Editing a nanobody against an MmcQ-like protein

The target is an MmcQ-like protein from Bacillota, possibly a single domain of it. The site spans strands and neighbouring loops, mixing hydrophobic and charged side chains. All structures and binding effects here are calculated, with none measured.

Target sequence: MLELRQYCLDKKGAAEDFPFGEDIHVMKVGGKMFALLATGENGLQISLKCEPDLAETLRFQYQAIKPGYHLNKRHWNTVEVDGTVPEQELLSQIDLSYHLVFKGLPKAKQQLIHS

Starting nanobody: QVQLQESGGGLVQAGGSLRLSCAASGHTSSIYIMGWFRQAPGKEREFVGAINLRDGSTSYADSVKDRFTISRDNAKNTVYLEMNNLKPEDTAVYYCAATEEDGLLWLLPYFDAYWGQGTQVTVSS

Modelled complex:
Amino acid sequence: MLELRQYCLDKKGAAEDFPFGEDIHVMKVGGKMFALLATGENGLQISLKCEPDLAETLRFQYQAIKPGYHLNKRHWNTVEVDGTVPEQELLSQIDLSYHLVFKGLPKAKQQLIHS
Amino acid sequence: QVQLQESGGGLVQAGGSLRLSCAASGHTSSIYIMGWFRQAPGKEREFVGAINLRDGSTSYADSVKDRFTISRDNAKNTVYLEMNNLKPEDTAVYYCAATEEDGLLWLLPYFDAYWGQGTQVTVSS
């Protein structure tokens, strides 16, 4: 848990918000969410944005990867952090989510974050 | 592909009421959540409230809870903000927002959204 939270926060321009109490962490860049960390019935969960085709492929490959809980199921996955998804894969999915959200920001805001 | 137009703003005395409207046009079938934000001079835009267009559930910022009500007319692709017992601190430009994200209402500030141009509400003492 702490490592994933810190990995998200180490991304350039990343910030944390607690819109529904301290148990739910929204990780944002340029004001837009790229990760949501929460504790669910089966432990820690992280919800991440993904391209629709890759999102389906990941759900097929990993039982711990589910359609985004209370999120657009074509563009979001929720990963149950139970050790069955390799760490490198999980970090890759965080990187992808950050990239997708960042590239959706206005160009001026992208420049400010990278300056 | 989605355009939003706010209306209903104006000048009102403290204790009064206003009803804002936000009409959506374009590819509106992809919109799951609509909501209201406001921005007072020199301040950041703040969340006011939101409504899920599929189930009608609503969520409000604490500062307007019990005074503001959001409703919808799906046939007109319109949402309303009923503002009662208005206070001078409610003075702001009010913006409508809509998102294709289907999620928790309190996440609306963090989603990509379509925005209207805003309507001015001024509450005099």

Numbering runs sequentially along each chain, without an antibody scheme. The nanobody initially meets the target through its CDR3 loop, where all edits lie unless noted. Each variant is built from the running best and compared with it.

What does D102N do, given that binder Asp102 shares a backbone hydrogen bond with target Asn72?

Result: The variant is a poorer predicted binder and cannot be placed reliably. Asparagine could make the same backbone bond, so the contacts leave this unexplained.

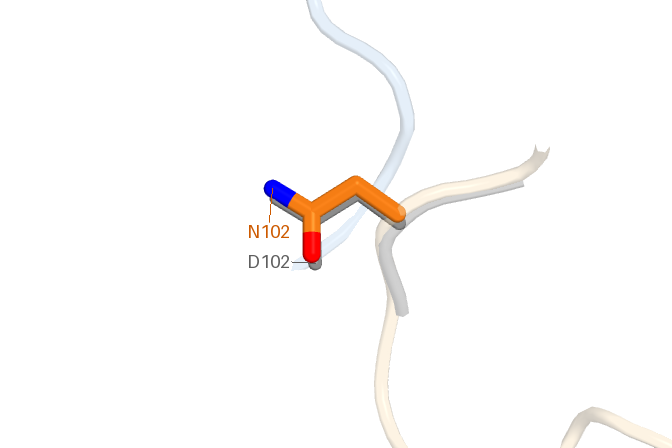
D102N, with no target residue near enough to draw; close-ups show old side chains in gray, new ones in orange and target residues in blue. These views use one predicted model apiece and draw its polar contacts as dashes; the text goes by what most predictions agree on, which may be fewer bonds.

How does Y110I fare? Binder Tyr110 hydrogen-bonds to target Asp17, lies against Asp17, Pro19, Val26, Lys28 and Met33, and pairs backbones with Met33.

Result: Binding is predicted to be weaker, with an uncertain pose. Isoleucine is hydrophobic, but probably cannot replace the ring's broad face or its hydroxyl.

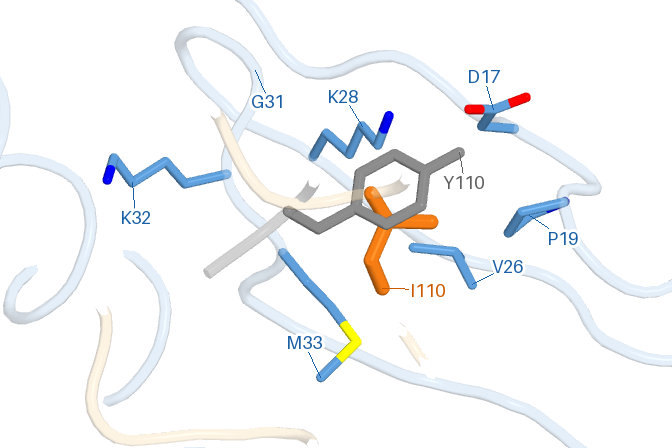
Y110I with target Asp17, Pro19, Val26 and Lys28.

What follows from Y110D+F111Y? Next to Tyr110, binder Phe111 touches target Leu71 and hydrogen-bonds to Lys32 through its backbone.

Result: The modelled interface deteriorates, and no dependable pose emerges. Losing the ring at 110 is a plausible cause, but this pair does not separate the edits.

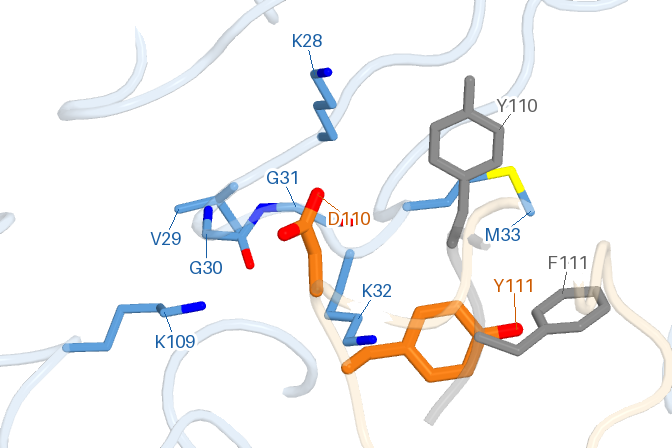
Y110D+F111Y overlaid on the earlier pose, with target Lys28, Lys32 and Met33.

What about L104Y, where binder Leu104 rests against target His70 and shares a backbone hydrogen bond with it?

Result: This is a better predicted binder and becomes the running best. Tyr104 keeps the His70 contacts and adds target Tyr69, although binder Leu107 loses target Leu36. A ring probably covers this aromatic stretch of loop more fully.

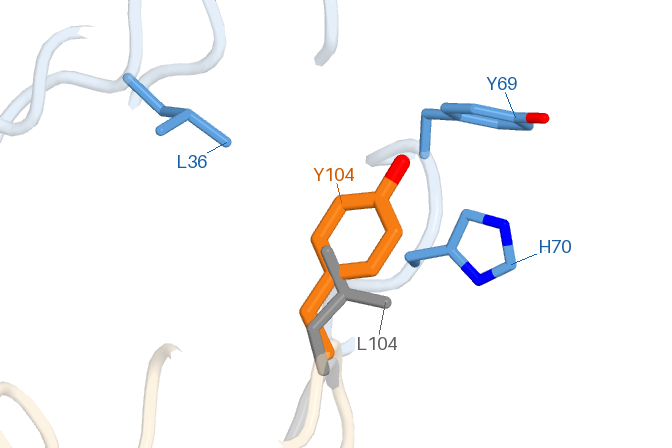
L104Y with target Leu36, Tyr69 and His70.

How does Y110W change things, with binder Tyr110 still bonded to target Asp17 and lying against Pro19, Val26, Lys28 and Met33?

Result: The variant is predicted to bind far more weakly, and its placement is unresolved. Aromatic character alone seems insufficient, as tryptophan is bulkier and holds its hydrogen-bond donor elsewhere.

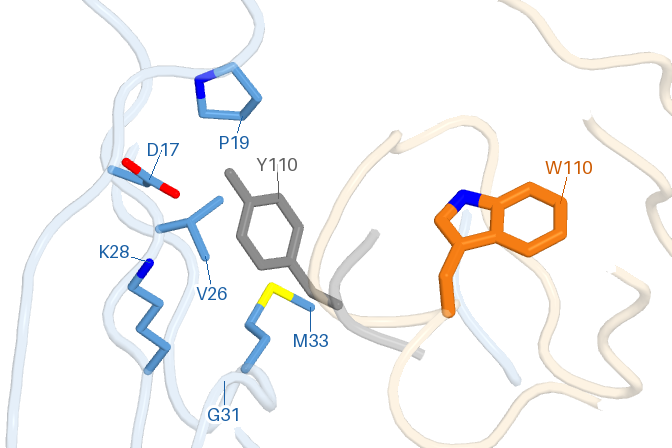
Y110W overlaid on the earlier pose, with target Asp17, Pro19, Val26 and Lys28.

What happens with D102G, at the binder aspartate whose backbone bonds to target Asn72?

Result: The modelled interface improves, and the edit is kept. Gly102 only grazes target His70, Leu71 and Asn72, and binder Tyr104 loses its backbone bond to His70. However, binder Tyr32 in CDR1 now meets His70 and Leu71, and the backbone of binder Glu100 bonds to Asn72. Glycine may give the loop room or flexibility to settle.

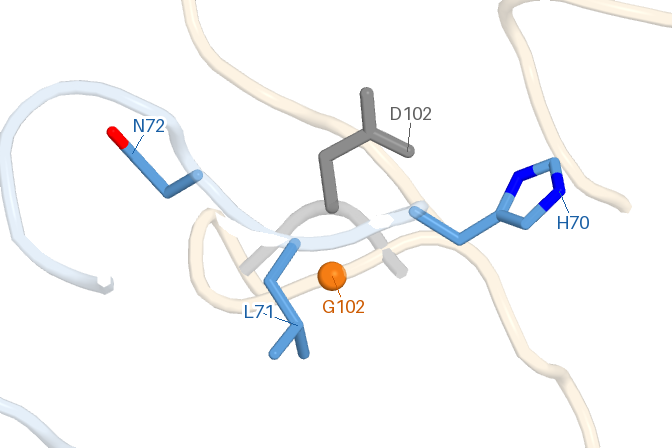
D102G with target His70, Leu71 and Asn72.

What is the effect of E101D? Binder Glu101 now forms a salt bridge with target Lys49, a hydrogen bond to Trp76 and a backbone bond with Asn72.

Result: The variant is a much poorer predicted binder, lacking a trustworthy pose. Aspartate retains the charge but is one carbon shorter, so reach probably matters too.

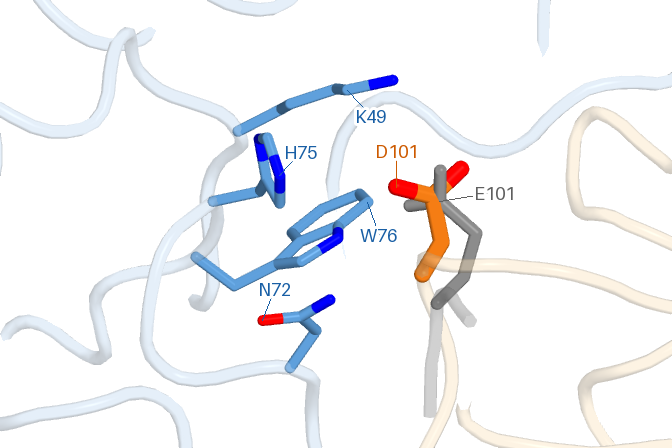
E101D with target Lys49, Asn72 and Trp76.

How does L107I+Y110P fare, when both old binder residues touch target Met33 and Tyr110 also bonds to Asp17?

Result: Predicted binding is far weaker, and the pose is indeterminate. Proline lacks both tyrosine's ring and a backbone hydrogen-bond donor, while isoleucine branches closer to the backbone than leucine. Either edit could contribute.

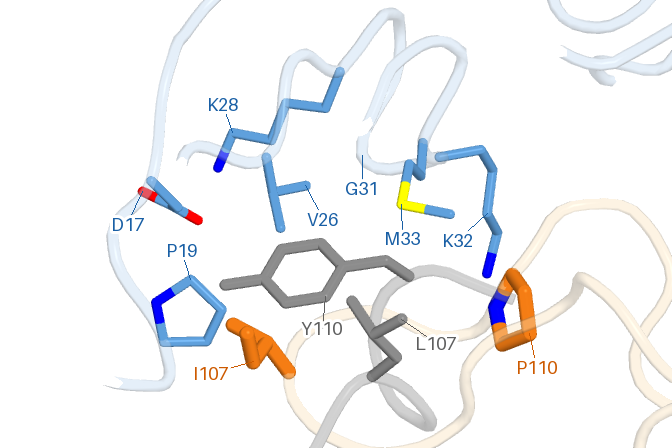
L107I+Y110P overlaid on the earlier pose, with target Asp17, Val26 and Met33.

What comes of G103M+D112E? Binder Gly103 pairs backbones with target His70, and binder Asp112 only skims target Lys32 and Lys49.

Result: The variant is predicted to bind more tightly, and both edits carry forward. Met103 keeps the backbone bond, and Glu112 forms a salt bridge with Lys49. Binder Tyr32 trades target His70 and Leu71 for Asn72, while the side chain of binder Tyr110 loses Met33. The longer acid plausibly helps, though neither edit is tested alone.

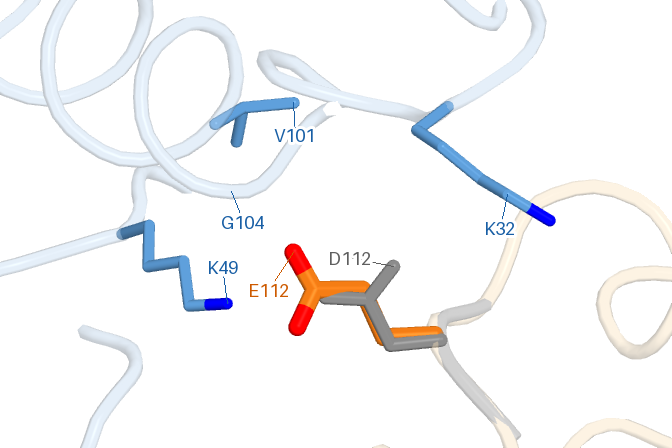
D112E with target Lys32, Lys49, Val101 and Gly104.

What does Y110A do, now that binder Tyr110 lies against target Asp17, Pro19, Val26 and Lys28, with hydrogen bonds to Asp17 and the Met33 backbone?

Result: The modelled interface deteriorates sharply, leaving no reliable placement. A methyl group presumably leaves most of this patch uncovered.

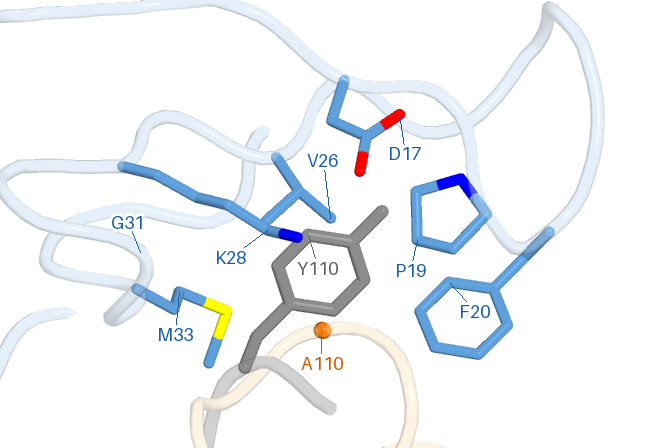
Y110A with target Asp17, Pro19, Val26 and Lys28.

And Y110N, at the same binder tyrosine with the same target partners?

Result: This is a far poorer predicted binder, with its pose in doubt. Asparagine can donate hydrogen bonds, but likely lacks the length and flat surface needed here.

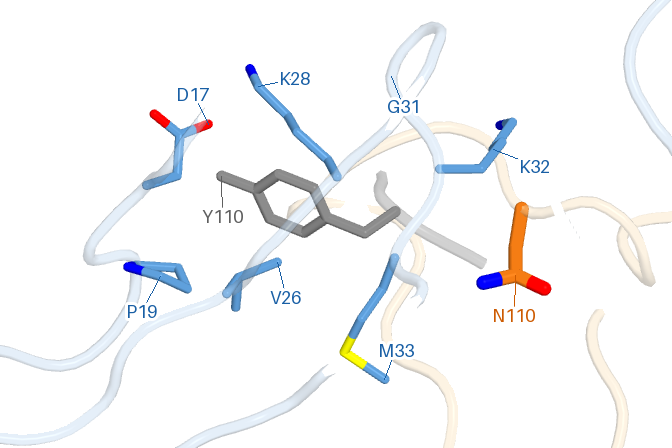
Y110N overlaid on the earlier pose, with target Asp17, Pro19, Val26 and Lys28.

How does G102T play out, where binder Gly102 just brushes target His70, Leu71 and Asn72?

Result: The variant is predicted to bind much more weakly. Thr102 hydrogen-bonds to the His70 backbone, binder Tyr110 and Phe111 gain contact with target Met33, and Phe111 also meets target Trp76. Yet binder Glu101 and Glu112 lose their salt bridges to target Lys49. A side chain here may shift the loop, costing more than the new contacts supply.

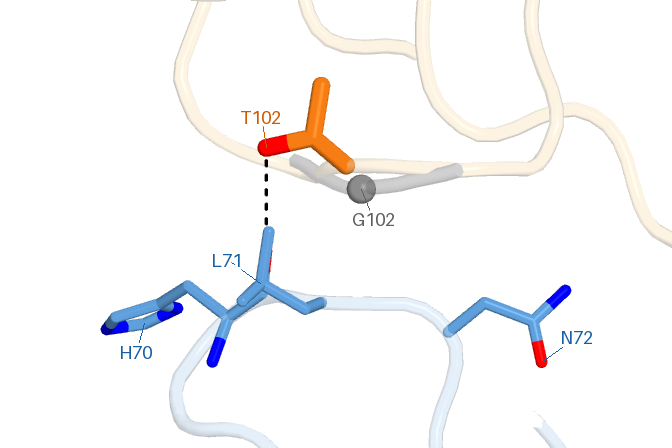
G102T with target His70, Leu71 and Asn72.

What about L107A, where binder Leu107 sits against target Met33?

Result: The modelled interface deteriorates. Ala107 makes no lasting target contact. Binder Tyr104 gains target Leu71 and a bond to the Tyr69 backbone, and binder Trp106 gains target Val26, but these apparently do not make up for leucine's hydrophobic contact.

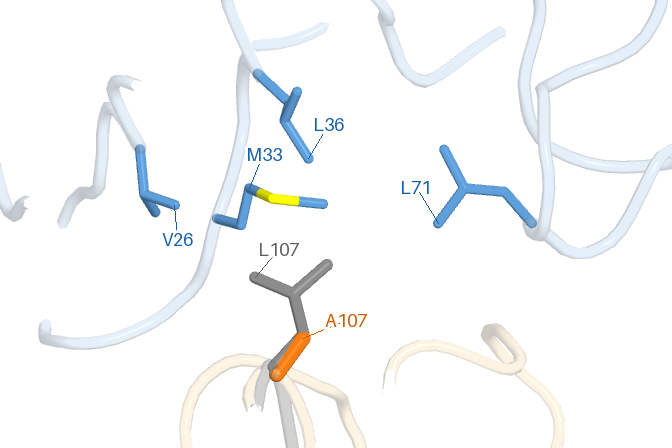
L107A with target Val26, Met33, Leu36 and Leu71.

What follows from E101V, given binder Glu101's salt bridge with target Lys49 and backbone bond with Asn72?

Result: The variant is a much poorer predicted binder. Val101 merely leans on Asn72. Binder Tyr32 and Glu100 lose Asn72, the backbone bond to target His70 passes from binder Met103 to Tyr104, and binder Leu107 regains target Leu36. Framework Glu44 of the binder also nears the like-charged target Asp17. Losing the long acid probably lets the nanobody shift.

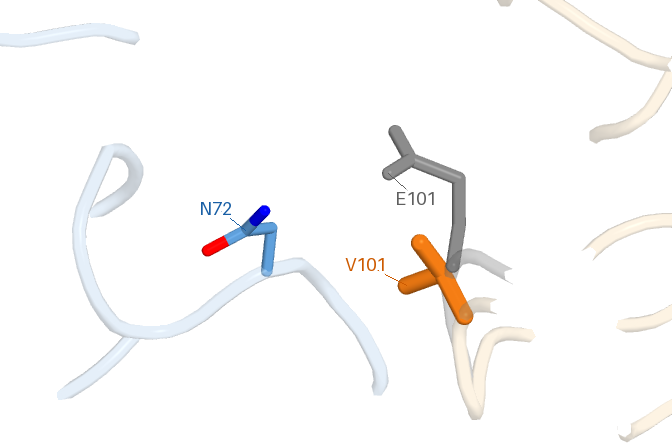
E101V with target Asn72, the earlier binder overlaid on the new pose.

How does W106L fare, where binder Trp106 covers target Pro19, Phe20 and Ile24?

Result: Binding is predicted to be tighter, and this becomes the running best. Leu106 keeps Pro19 and Phe20 but gives up Ile24. Binder Tyr104 gains target Phe20 and Leu71, plus a hydrogen bond to the Tyr69 backbone. The smaller residue may let that tyrosine sit more snugly.

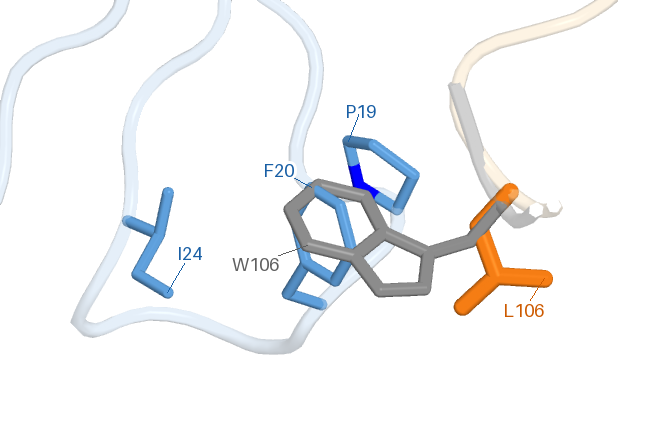
W106L with target Pro19, Phe20 and Ile24.

What happens with Y32H+E101I? Binder Tyr32 in CDR1 touches target Asn72, while binder Glu101 bonds to the Asn72 backbone and pairs with target Lys49.

Result: The modelled interface deteriorates greatly, with no settled pose. Removing the acid fits the earlier losses at 101, though the histidine's share is unknown.

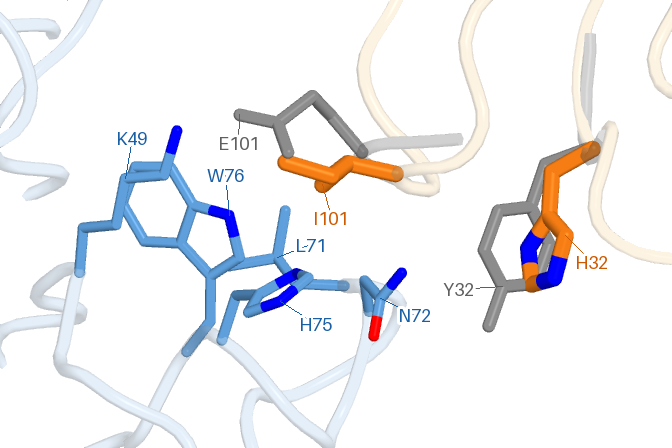
Y32H+E101I overlaid on the earlier pose, with target Lys49, Asn72 and Trp76.

What does Y110D do alone, with binder Tyr110 still bonded to target Asp17 and lying against Pro19, Val26 and Lys28?

Result: The variant is predicted to bind far more weakly and cannot be positioned with confidence. Like every other replacement here, it loses tyrosine's particular fit, and its charge may also repel Asp17.

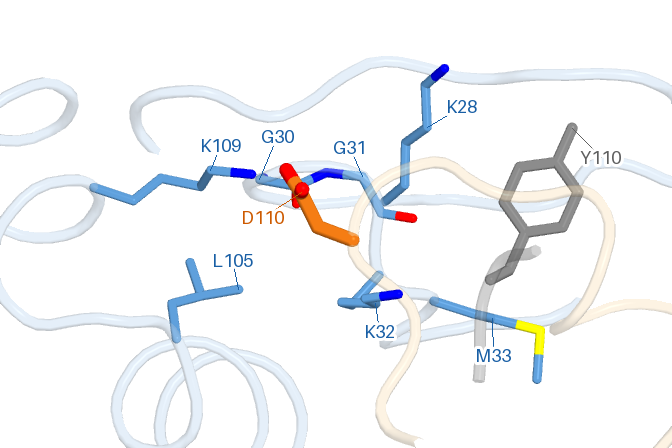
Y110D overlaid on the earlier pose, with target Lys28, Lys32 and Met33.

What is the effect of L107V, now that binder Leu107 touches target Phe20 as well as Met33?

Result: This is a far poorer predicted binder, with an unreliable pose. Like alanine, valine probably falls short of the hydrophobic surface. Its branching near the backbone might also disturb the loop, which could account for the larger loss.

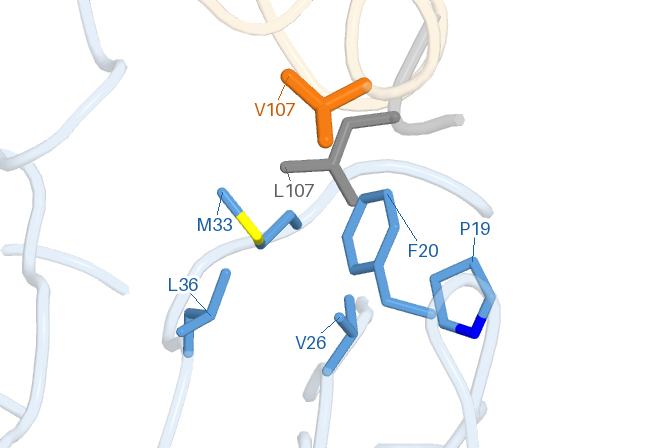
L107V with target Phe20, Val26 and Met33.

The overall best carries D102G+G103M+L104Y+W106L+D112E. It is a far better predicted binder than the starting nanobody, and its interface is modelled with confidence.

Final nanobody: QVQLQESGGGLVQAGGSLRLSCAASGHTSSIYIMGWFRQAPGKEREFVGAINLRDGSTSYADSVKDRFTISRDNAKNTVYLEMNNLKPEDTAVYYCAATEEGMYLLLLPYFEAYWGQGTQVTVSS

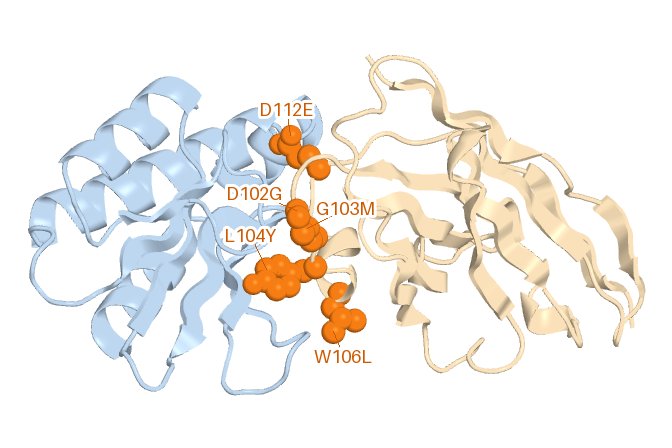
The final complex, with the target pale blue, the binder pale orange and side chains that differ from the start as orange spheres.

The predictions favor tyrosine at binder position 110, lying across target Pro19, Val26 and Lys28 and bonding to Asp17. They favor glutamate at binder 101, long enough to reach target Lys49. Glutamate at 112 joins that lysine, though it is tested only together with Met103. Around target Phe20, they favor binder leucines at 106 and 107, which also meet Pro19 and Met33 respectively, and a tyrosine at 104 that engages the target loop from Tyr69 to Leu71. Glycine suits binder 102, where a compact, flexible loop seems to help neighbouring backbone groups bond to target His70 and Asn72.

The predictions argue against replacing binder Tyr110, shortening or neutralizing Glu101, shrinking Leu107 or putting a side chain back at 102. Added contacts alone are a poor guide, especially when they come at the expense of the salt bridges to target Lys49.